Researcher: The target is an HTH merR-type domain-containing protein from Hyphomicrobiales: MPDFDRAFSTEFTPAEAAEATGVSVDLQRDWRRRDLLKPQRGSGHTRFRLPDLCRLYAMKVFSDIGVGPRRSNSFEPEGCDIMSPAGATIMAVPMMLHFAALSLRLAETDHDMDFRFVVIEEQAMGRTASLASYEKARRKRKSASPLLLVFDTKLAAEALLKNLPRSPISLKEAS

The starting design is a 65-residue minibinder: MTEEKVEKILEIFKKRLDKTPFSEKEKKKFYKEAKEYIKEKSSEKSFESILTMLLVFIKIQEQER

Backbone model:
């Protein structure tokens, strides 16, 4: 049976993850102790694949501006209440992964997948492909927040890939 | 994840498989395994995560042929 969870097969060490994401090894350990990261399988050394790195990257960015990580019953949007501002990291991960796949030429543009921006208001969070369209609709709402925070998942994915010491996929070398 | 979203993932995946040079036997195998993956992961992974992993995996398998 193919292991679809290992589509991004390269494993990175905690030191490599720290360099790529800005999340120090000490902070990785602290977040794991607080149950903010997925449990590690087995008793071996900690290893990160690209989806794990997307999560670390987003958590770091949001944490640095005071939108700290939250414990969740799920690490994916479908398994949590994503309408909370604290769910921004959870929503960002699949979006970053899609744009990383696009950058690596492993995916194609798709209107159901091309949500570039996570947008955060005081009482709401969402995603949009177009900031212009979102802002236009937002201005018409009675309850529009005066605060709007935007996380550009495409730029985040590209920055993460640029920081990696090795390819996040392992292709067989063709001669 | 809703039945509607599951059906949409499978529809997109099948369309992608149909564009590959894999044999019909290989395509049937990948489709069956994708259904199992969705079933296993649907309670914990989003539509977008599952679809991305399936499509990236197939692209890599196609490139490694």
């Amino acid at each position: 049976m193919p292991d679809f969870d290992r589509a991004f097969s390269t494993e990175f060490t905690p030191a490599e993850a720290a360099e790529a994401t800005g999340v120090s090894v000490d902070l990785q350990r602290d977040w794991r102790r607080r149950d903010l990261l997925k449990p590690q399988r087995g008793s071996g050394h900690t290893r990160f694949r690209l989806p794990d790195l997307c999560r670390l990257y987003a958590m770091k960015v949001f944490s640095d501006i005071g939108v700290g990580p939250r414990r969740s019953n799920s690490f994916e949007p479908e398994g949590c209440d994503i309408m909370s501002p604290a769910g921004a990291t959870i929503m960002a991960v699949p979006m970053m992964l899609h744009f990383a796949a696009l950058s690596l030429r492993l995916a194609e543009t798709d209107h159901d997948m091309d949500f570039r921006f996570v947008v955060i208001e005081e009482q709401a969070m969402g995603r949009t492909a177009s900031l212009a369209s979102y802002e236009k609709a937002r201005r018409k709402r009675k309850s529009a927040s005066p605060l709007l925070l935007v996380f550009d998942t495409k730029l985040a994915a590209e920055a993460l890939l640029k920081n990696l010491p090795r390819s996040p996929i392992s292709l067989k070398e063709a001669s | 994840m809703t039945e509607e979203k599951v059906e949409k993932i499978l529809e997109i995946f099948k369309k992608r498989l149909d564009k590959t040079p894999f044999s019909e036997k290989e395509k049937k195998k990948f489709y069956k395994e994708a259904k199992e993956y969705i079933k296993e992961k649907s309670s914990e992974k989003s539509f977008e995560s599952i679809l991305t992993m399936l499509l990236v995996f197939i692209k890599i398998q196609e490139q490694e042929r």

How does it sit?

Modeller: Binder helices 2 and 3 gather around the target's N-terminal loop, including P2, F4 and D5. Helix 3 also lies against target L97, L106, M113 and I169. Binder K8, K41 and E48 form salt bridges with target D112, D5 and R127, respectively. All structures and outcomes here are computed predictions, untested by experiment.

Researcher: Would E33I, in helix 2, outcompete the starting design?

Modeller: No, it is predicted to lose badly. E33 rests against target P2 and F4, whereas the isoleucine variant has no reliable placement. Those neighbours are nonpolar, but a side chain branched close to the backbone may be the wrong shape for them.

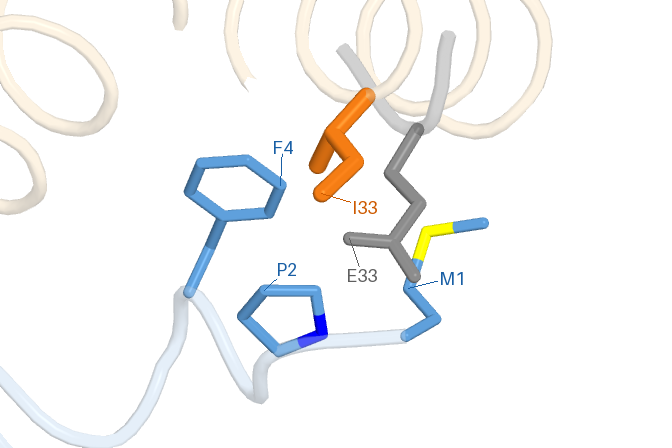
E33I near target M1, P2 and F4, with the old side chain gray, the new one orange and target residues blue. In every panel, a dashed line is a polar contact in that particular model; the text counts only contacts that most of the models share.

Researcher: Does F57M, in helix 3, improve affinity?

Modeller: No, predicted affinity drops. Methionine keeps the ring's partners, target P2 and F4, and adds D3, R6 and A7. Other contacts come and go, with binder K45 losing its salt bridge to target D5 and binder I60 leaving target I169. A flexible chain may support the loop less well than a rigid ring.

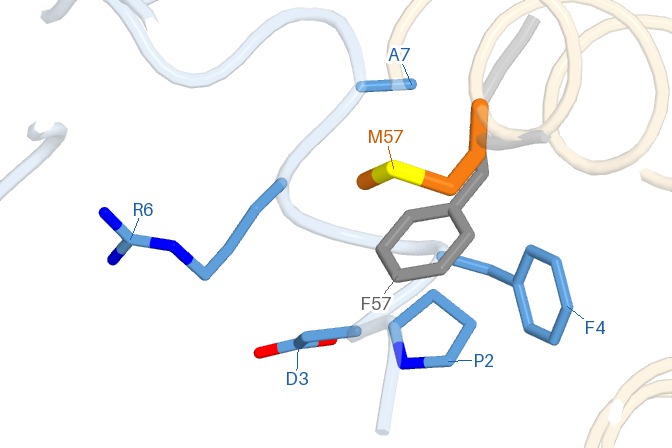
F57M with target P2, D3, F4, R6 and A7.

Researcher: Briefly, Y37L in helix 2 and binding?

Modeller: It greatly impairs predicted binding. Tyrosine lies against target F4 and D5 and hydrogen-bonds to D5. With leucine, no dependable pose emerges, plausibly because both the aromatic face and the hydroxyl are gone.

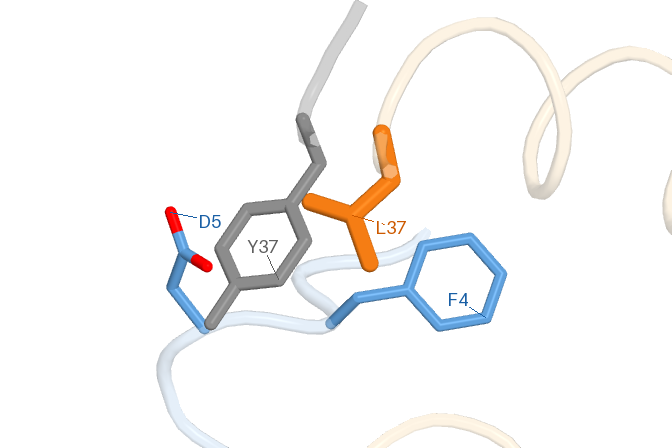
Y37L beside target F4 and D5.

Researcher: S46D, in the loop before helix 3, would impair recognition. True?

Modeller: True, modelled recognition suffers. Serine touches target E78, while aspartate touches target P94 instead. Repulsion from E78 could contribute, as could a need for a very small residue in this loop.

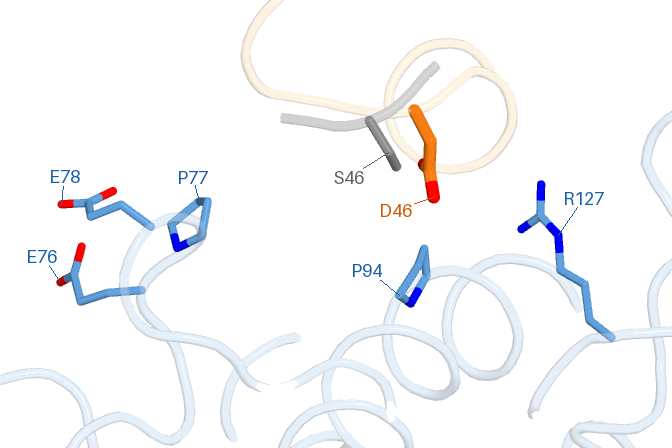
S46D among target E76, P77, E78, P94 and R127.

Researcher: Would S46F outcompete the working design?

Modeller: No, it is expected to lose by a wide margin. Serine's contact with target E78 gives way to an uncertain pose for the whole binder. Phenylalanine is uncharged, so bulk or altered loop shape is the likelier problem.

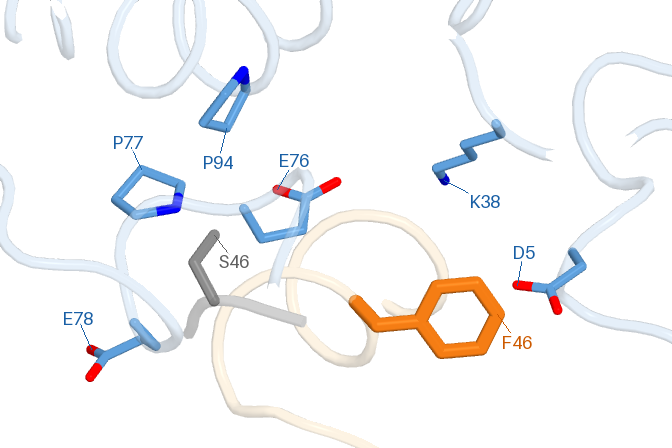
S46F overlaid on the earlier pose, near target E76, P77, E78 and P94.

Researcher: Tell me whether T52H, in helix 3, improves affinity.

Modeller: No, computed affinity falls sharply. Threonine sits against target L97, and the histidine variant cannot be placed with confidence. A larger polar ring may not fit against this mostly nonpolar patch.

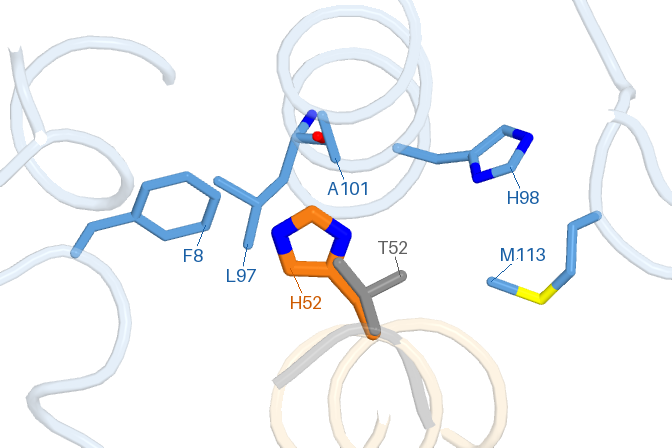
T52H overlaid on the earlier pose, with target F8, L97, H98, A101 and M113.

Researcher: What does I60V, further along helix 3, do to binding?

Modeller: It has essentially no predicted effect. Both side chains touch target I169, suggesting that isoleucine's extra carbon is dispensable. The working design keeps I60.

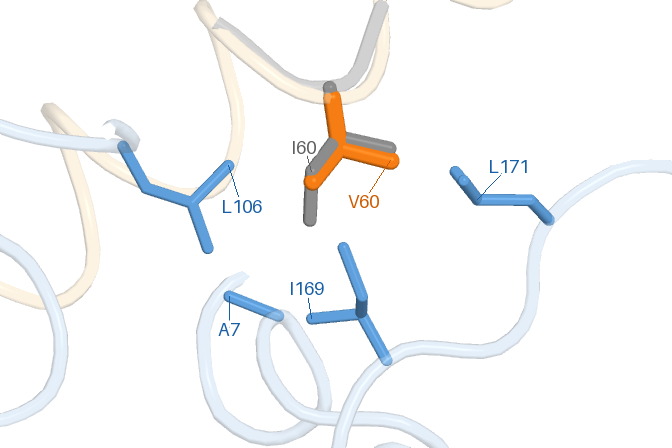
I60V with target A7, L106, I169 and L171.

Researcher: M53W, in mid-helix 3, would impair recognition. True?

Modeller: True, and severely in the prediction. Methionine nestles against target D5 and F8, but tryptophan leaves the binder without a convincing pose. Its rigid double ring probably needs more room than the site offers.

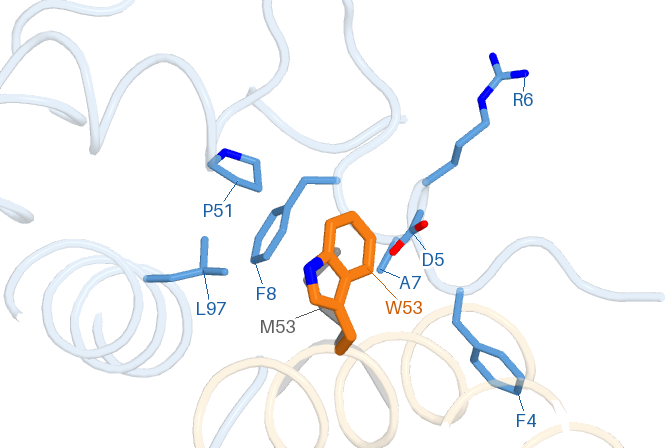
M53W overlaid on the earlier pose, near target D5, F8, P51 and L97.

Researcher: Would E33H outcompete the working design?

Modeller: Yes, it is predicted to win. Histidine keeps glutamate's contacts with target P2 and F4 and adds M1. Binder F13 and A34 now meet target F4, and binder F30 meets target P2, although binder K45 loses its bridge to target D5. A flat ring may help the target's N-terminus settle against the binder. E33H is carried forward.

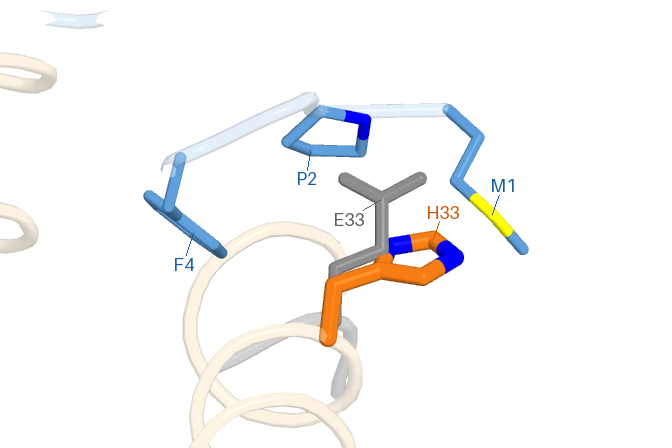
E33H beside target M1, P2 and F4.

Researcher: With H33 in place, does M53W improve affinity?

Modeller: No, predicted affinity again drops steeply. Methionine here touches target D5, F8 and P51, and the tryptophan variant has no trustworthy placement. The same result in both backgrounds suggests a local size limit.

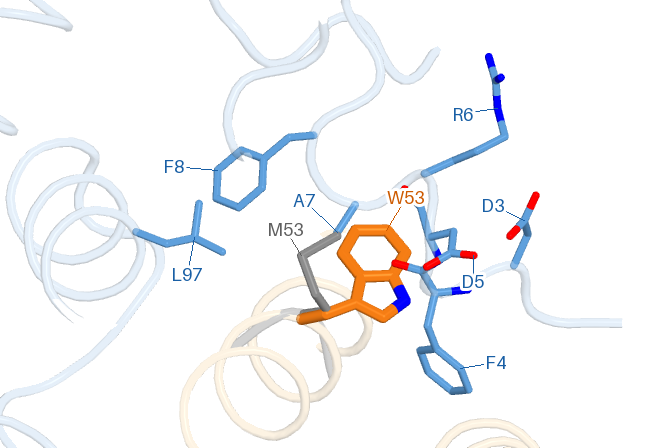
M53W overlaid on the earlier pose, with target F4, D5, F8 and L97.

Researcher: Briefly, Y37R and binding?

Modeller: Modelled binding is much weaker. Arginine still touches target F4, but loses tyrosine's packing and hydrogen bond with target D5, and forms no salt bridge despite the opposite charges. Contacts around target M1 and P2 rearrange, and target F4 trades binder F13 for binder I38. Charge apparently cannot replace the ring's geometry.

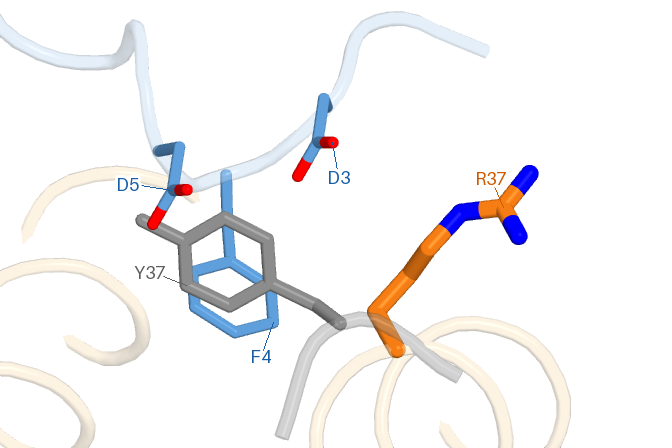
Y37R with target D3, F4 and D5.

Researcher: F13R, in helix 1, would impair recognition. True?

Modeller: True, the predicted loss is large. F13 touches target F4 in the working design, while arginine leaves the pose unresolved. It probably puts a charge into the nonpolar cradle for F4, and might also disturb the binder's own core.

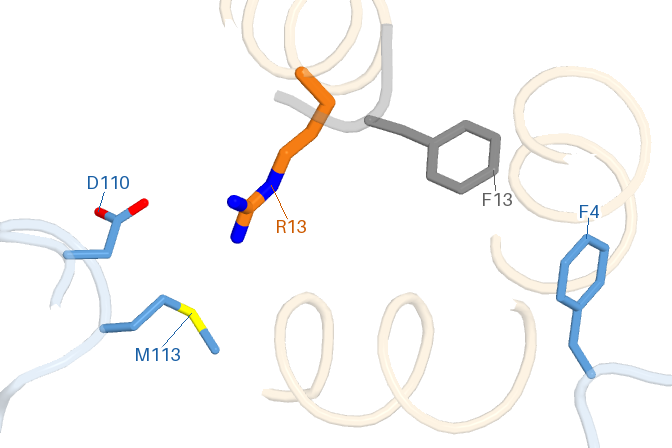
F13R overlaid on the earlier pose, near target F4, D110 and M113.

Researcher: Would Y37F outcompete the working design?

Modeller: No, it is expected to lose. The ring still lies against target F4 and D5, but the hydrogen bond disappears, and binder M53 loses target F8 and P51. Since only the hydroxyl is removed, that group appears useful. The heavier losses with leucine and arginine suggest the ring matters too.

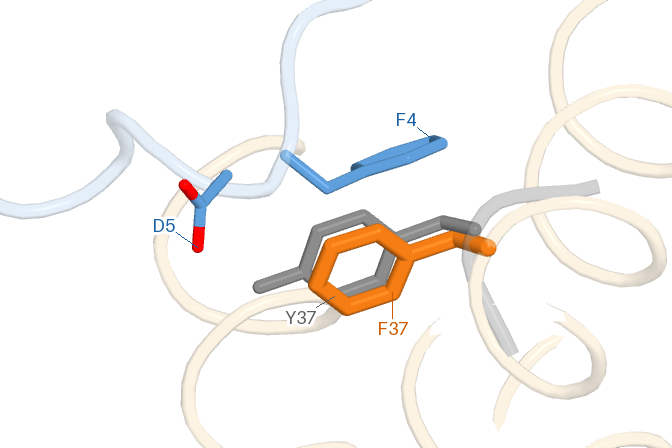
Y37F beside target F4 and D5.

Researcher: Does E64K, at the end of helix 3, improve affinity?

Modeller: Yes, predicted affinity improves. Glutamate touches target L171 at this stage, and lysine touches both L171 and A174. The bridge from binder K45 to target D5 also returns. Positive charge may suit the target's tail, which carries E173, although K64 shows no salt bridge. E64K joins E33H in the working design.

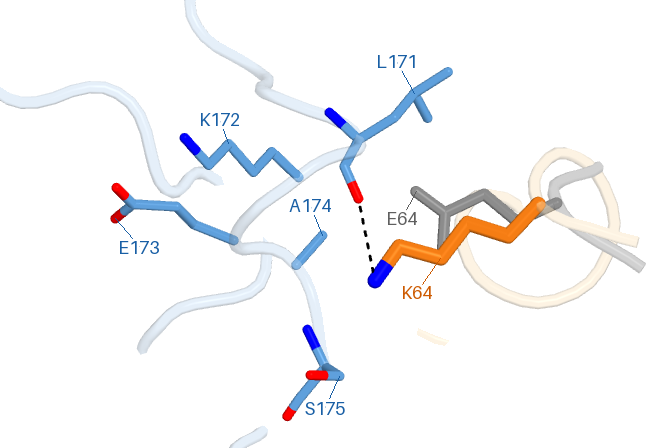
E64K alongside target L171, K172, E173, A174 and S175.

Researcher: And the effect of I60R on binding?

Modeller: It badly impairs computed binding. Isoleucine rests on target I169, whereas the arginine variant has no secure pose. Given that valine is tolerated, this position seems to need a compact nonpolar side chain.

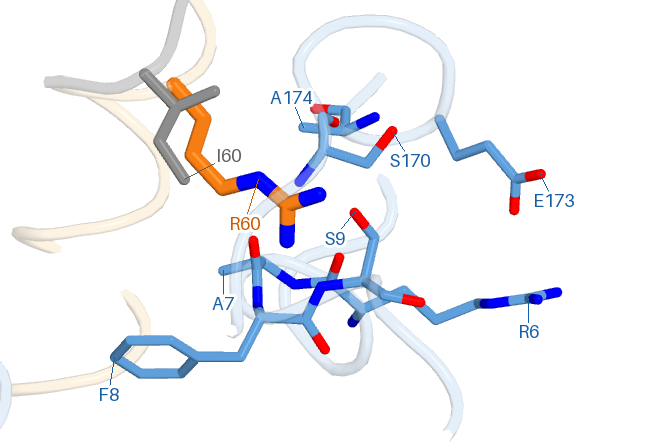
I60R overlaid on the earlier pose, near target R6, A7, F8, S170 and E173.

Researcher: S49F, early in helix 3, would impair recognition. True?

Modeller: Not true; recognition is predicted to improve. Serine only grazes target P94 in the working design, while phenylalanine reaches target P51 and L97. Covering that nonpolar surface plausibly outweighs losing the bridge between binder K45 and target D5 again. S49F is carried forward.

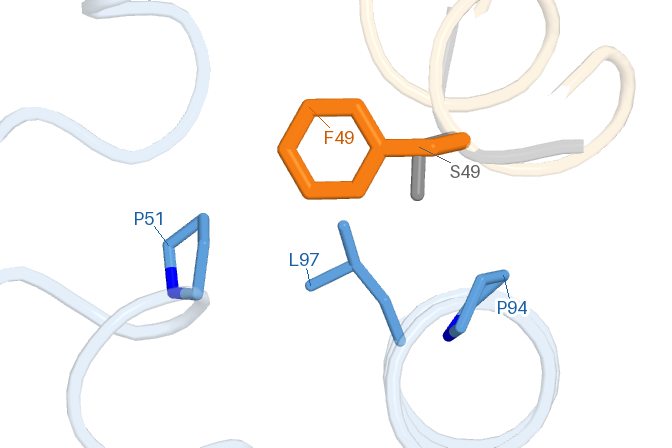
S49F with target P51, P94 and L97.

Researcher: Would S46T outcompete the working design?

Modeller: No, it is predicted to fall far behind. Serine now lies against target P77, and with threonine the binder's placement becomes uncertain. The contacts do not explain so large a cost for one methyl group, though every replacement tried here is consistent with a tightly constrained loop.

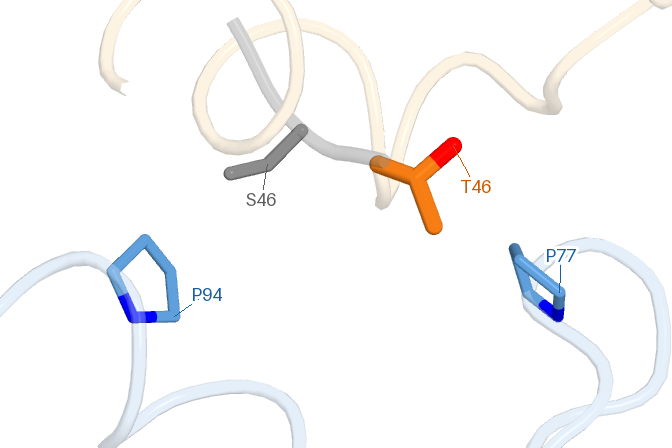
S46T near target P77 and P94.

Researcher: Does T2A, at the binder's N-terminus, improve affinity?

Modeller: No, modelled affinity holds about steady. Threonine only brushes target E78 and alanine makes no lasting contact, so little seems to be at stake. T2 stays.

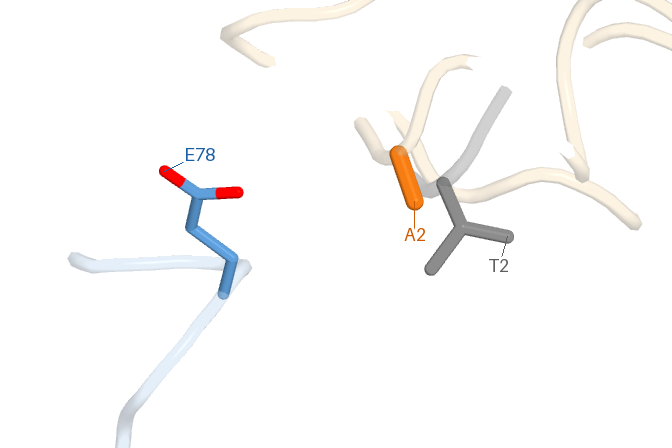
T2A with target E78.

Researcher: Which design is best overall?

Modeller: The one carrying E33H, S49F and E64K: MTEEKVEKILEIFKKRLDKTPFSEKEKKKFYKHAKEYIKEKSSEKSFEFILTMLLVFIKIQEQKR

It is predicted to bind far better than the starting design, and its interface is modelled with confidence.

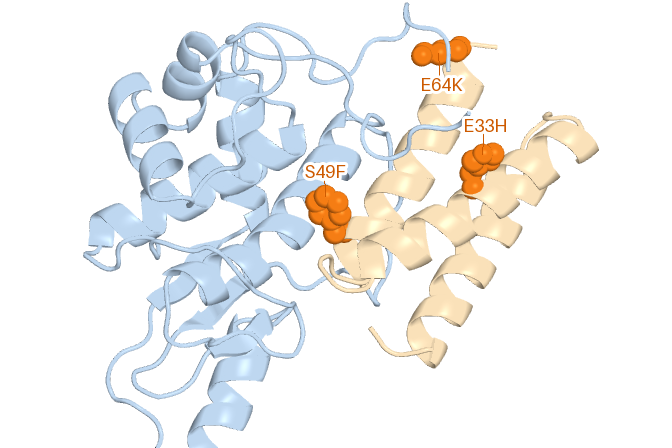
The whole final complex, with the target pale blue, the binder pale orange and side chains that differ from the start as orange spheres.

Researcher: What does this target want from a binder?

Modeller: The predictions favor a ring-rich cradle for the target's N-terminal loop, especially P2 and F4, built from binder F13, F30, H33, Y37 and F57. Tyrosine suits position 37 because it can both pack against target F4 and hydrogen-bond to target D5.

Along helix 3, they favor nonpolar contacts of the right size: phenylalanine at 49 against target P51 and L97, compact threonine at 52, flexible methionine at 53, and isoleucine or valine at 60 against target I169. Serine is preferred at binder position 46, and lysine over glutamate at 64. The salt bridges from binder K8, K41 and E48 are still present, though no round tests them, while the one from K45 appears expendable.

The predictions argue against isoleucine at binder position 33, arginine at 13 or 60, added bulk at 46, 52 or 53, and removing the rings at 37 or 57. A larger side chain is favored at 49, where it reaches nonpolar surface, but not where the existing residue already seems to fill the space.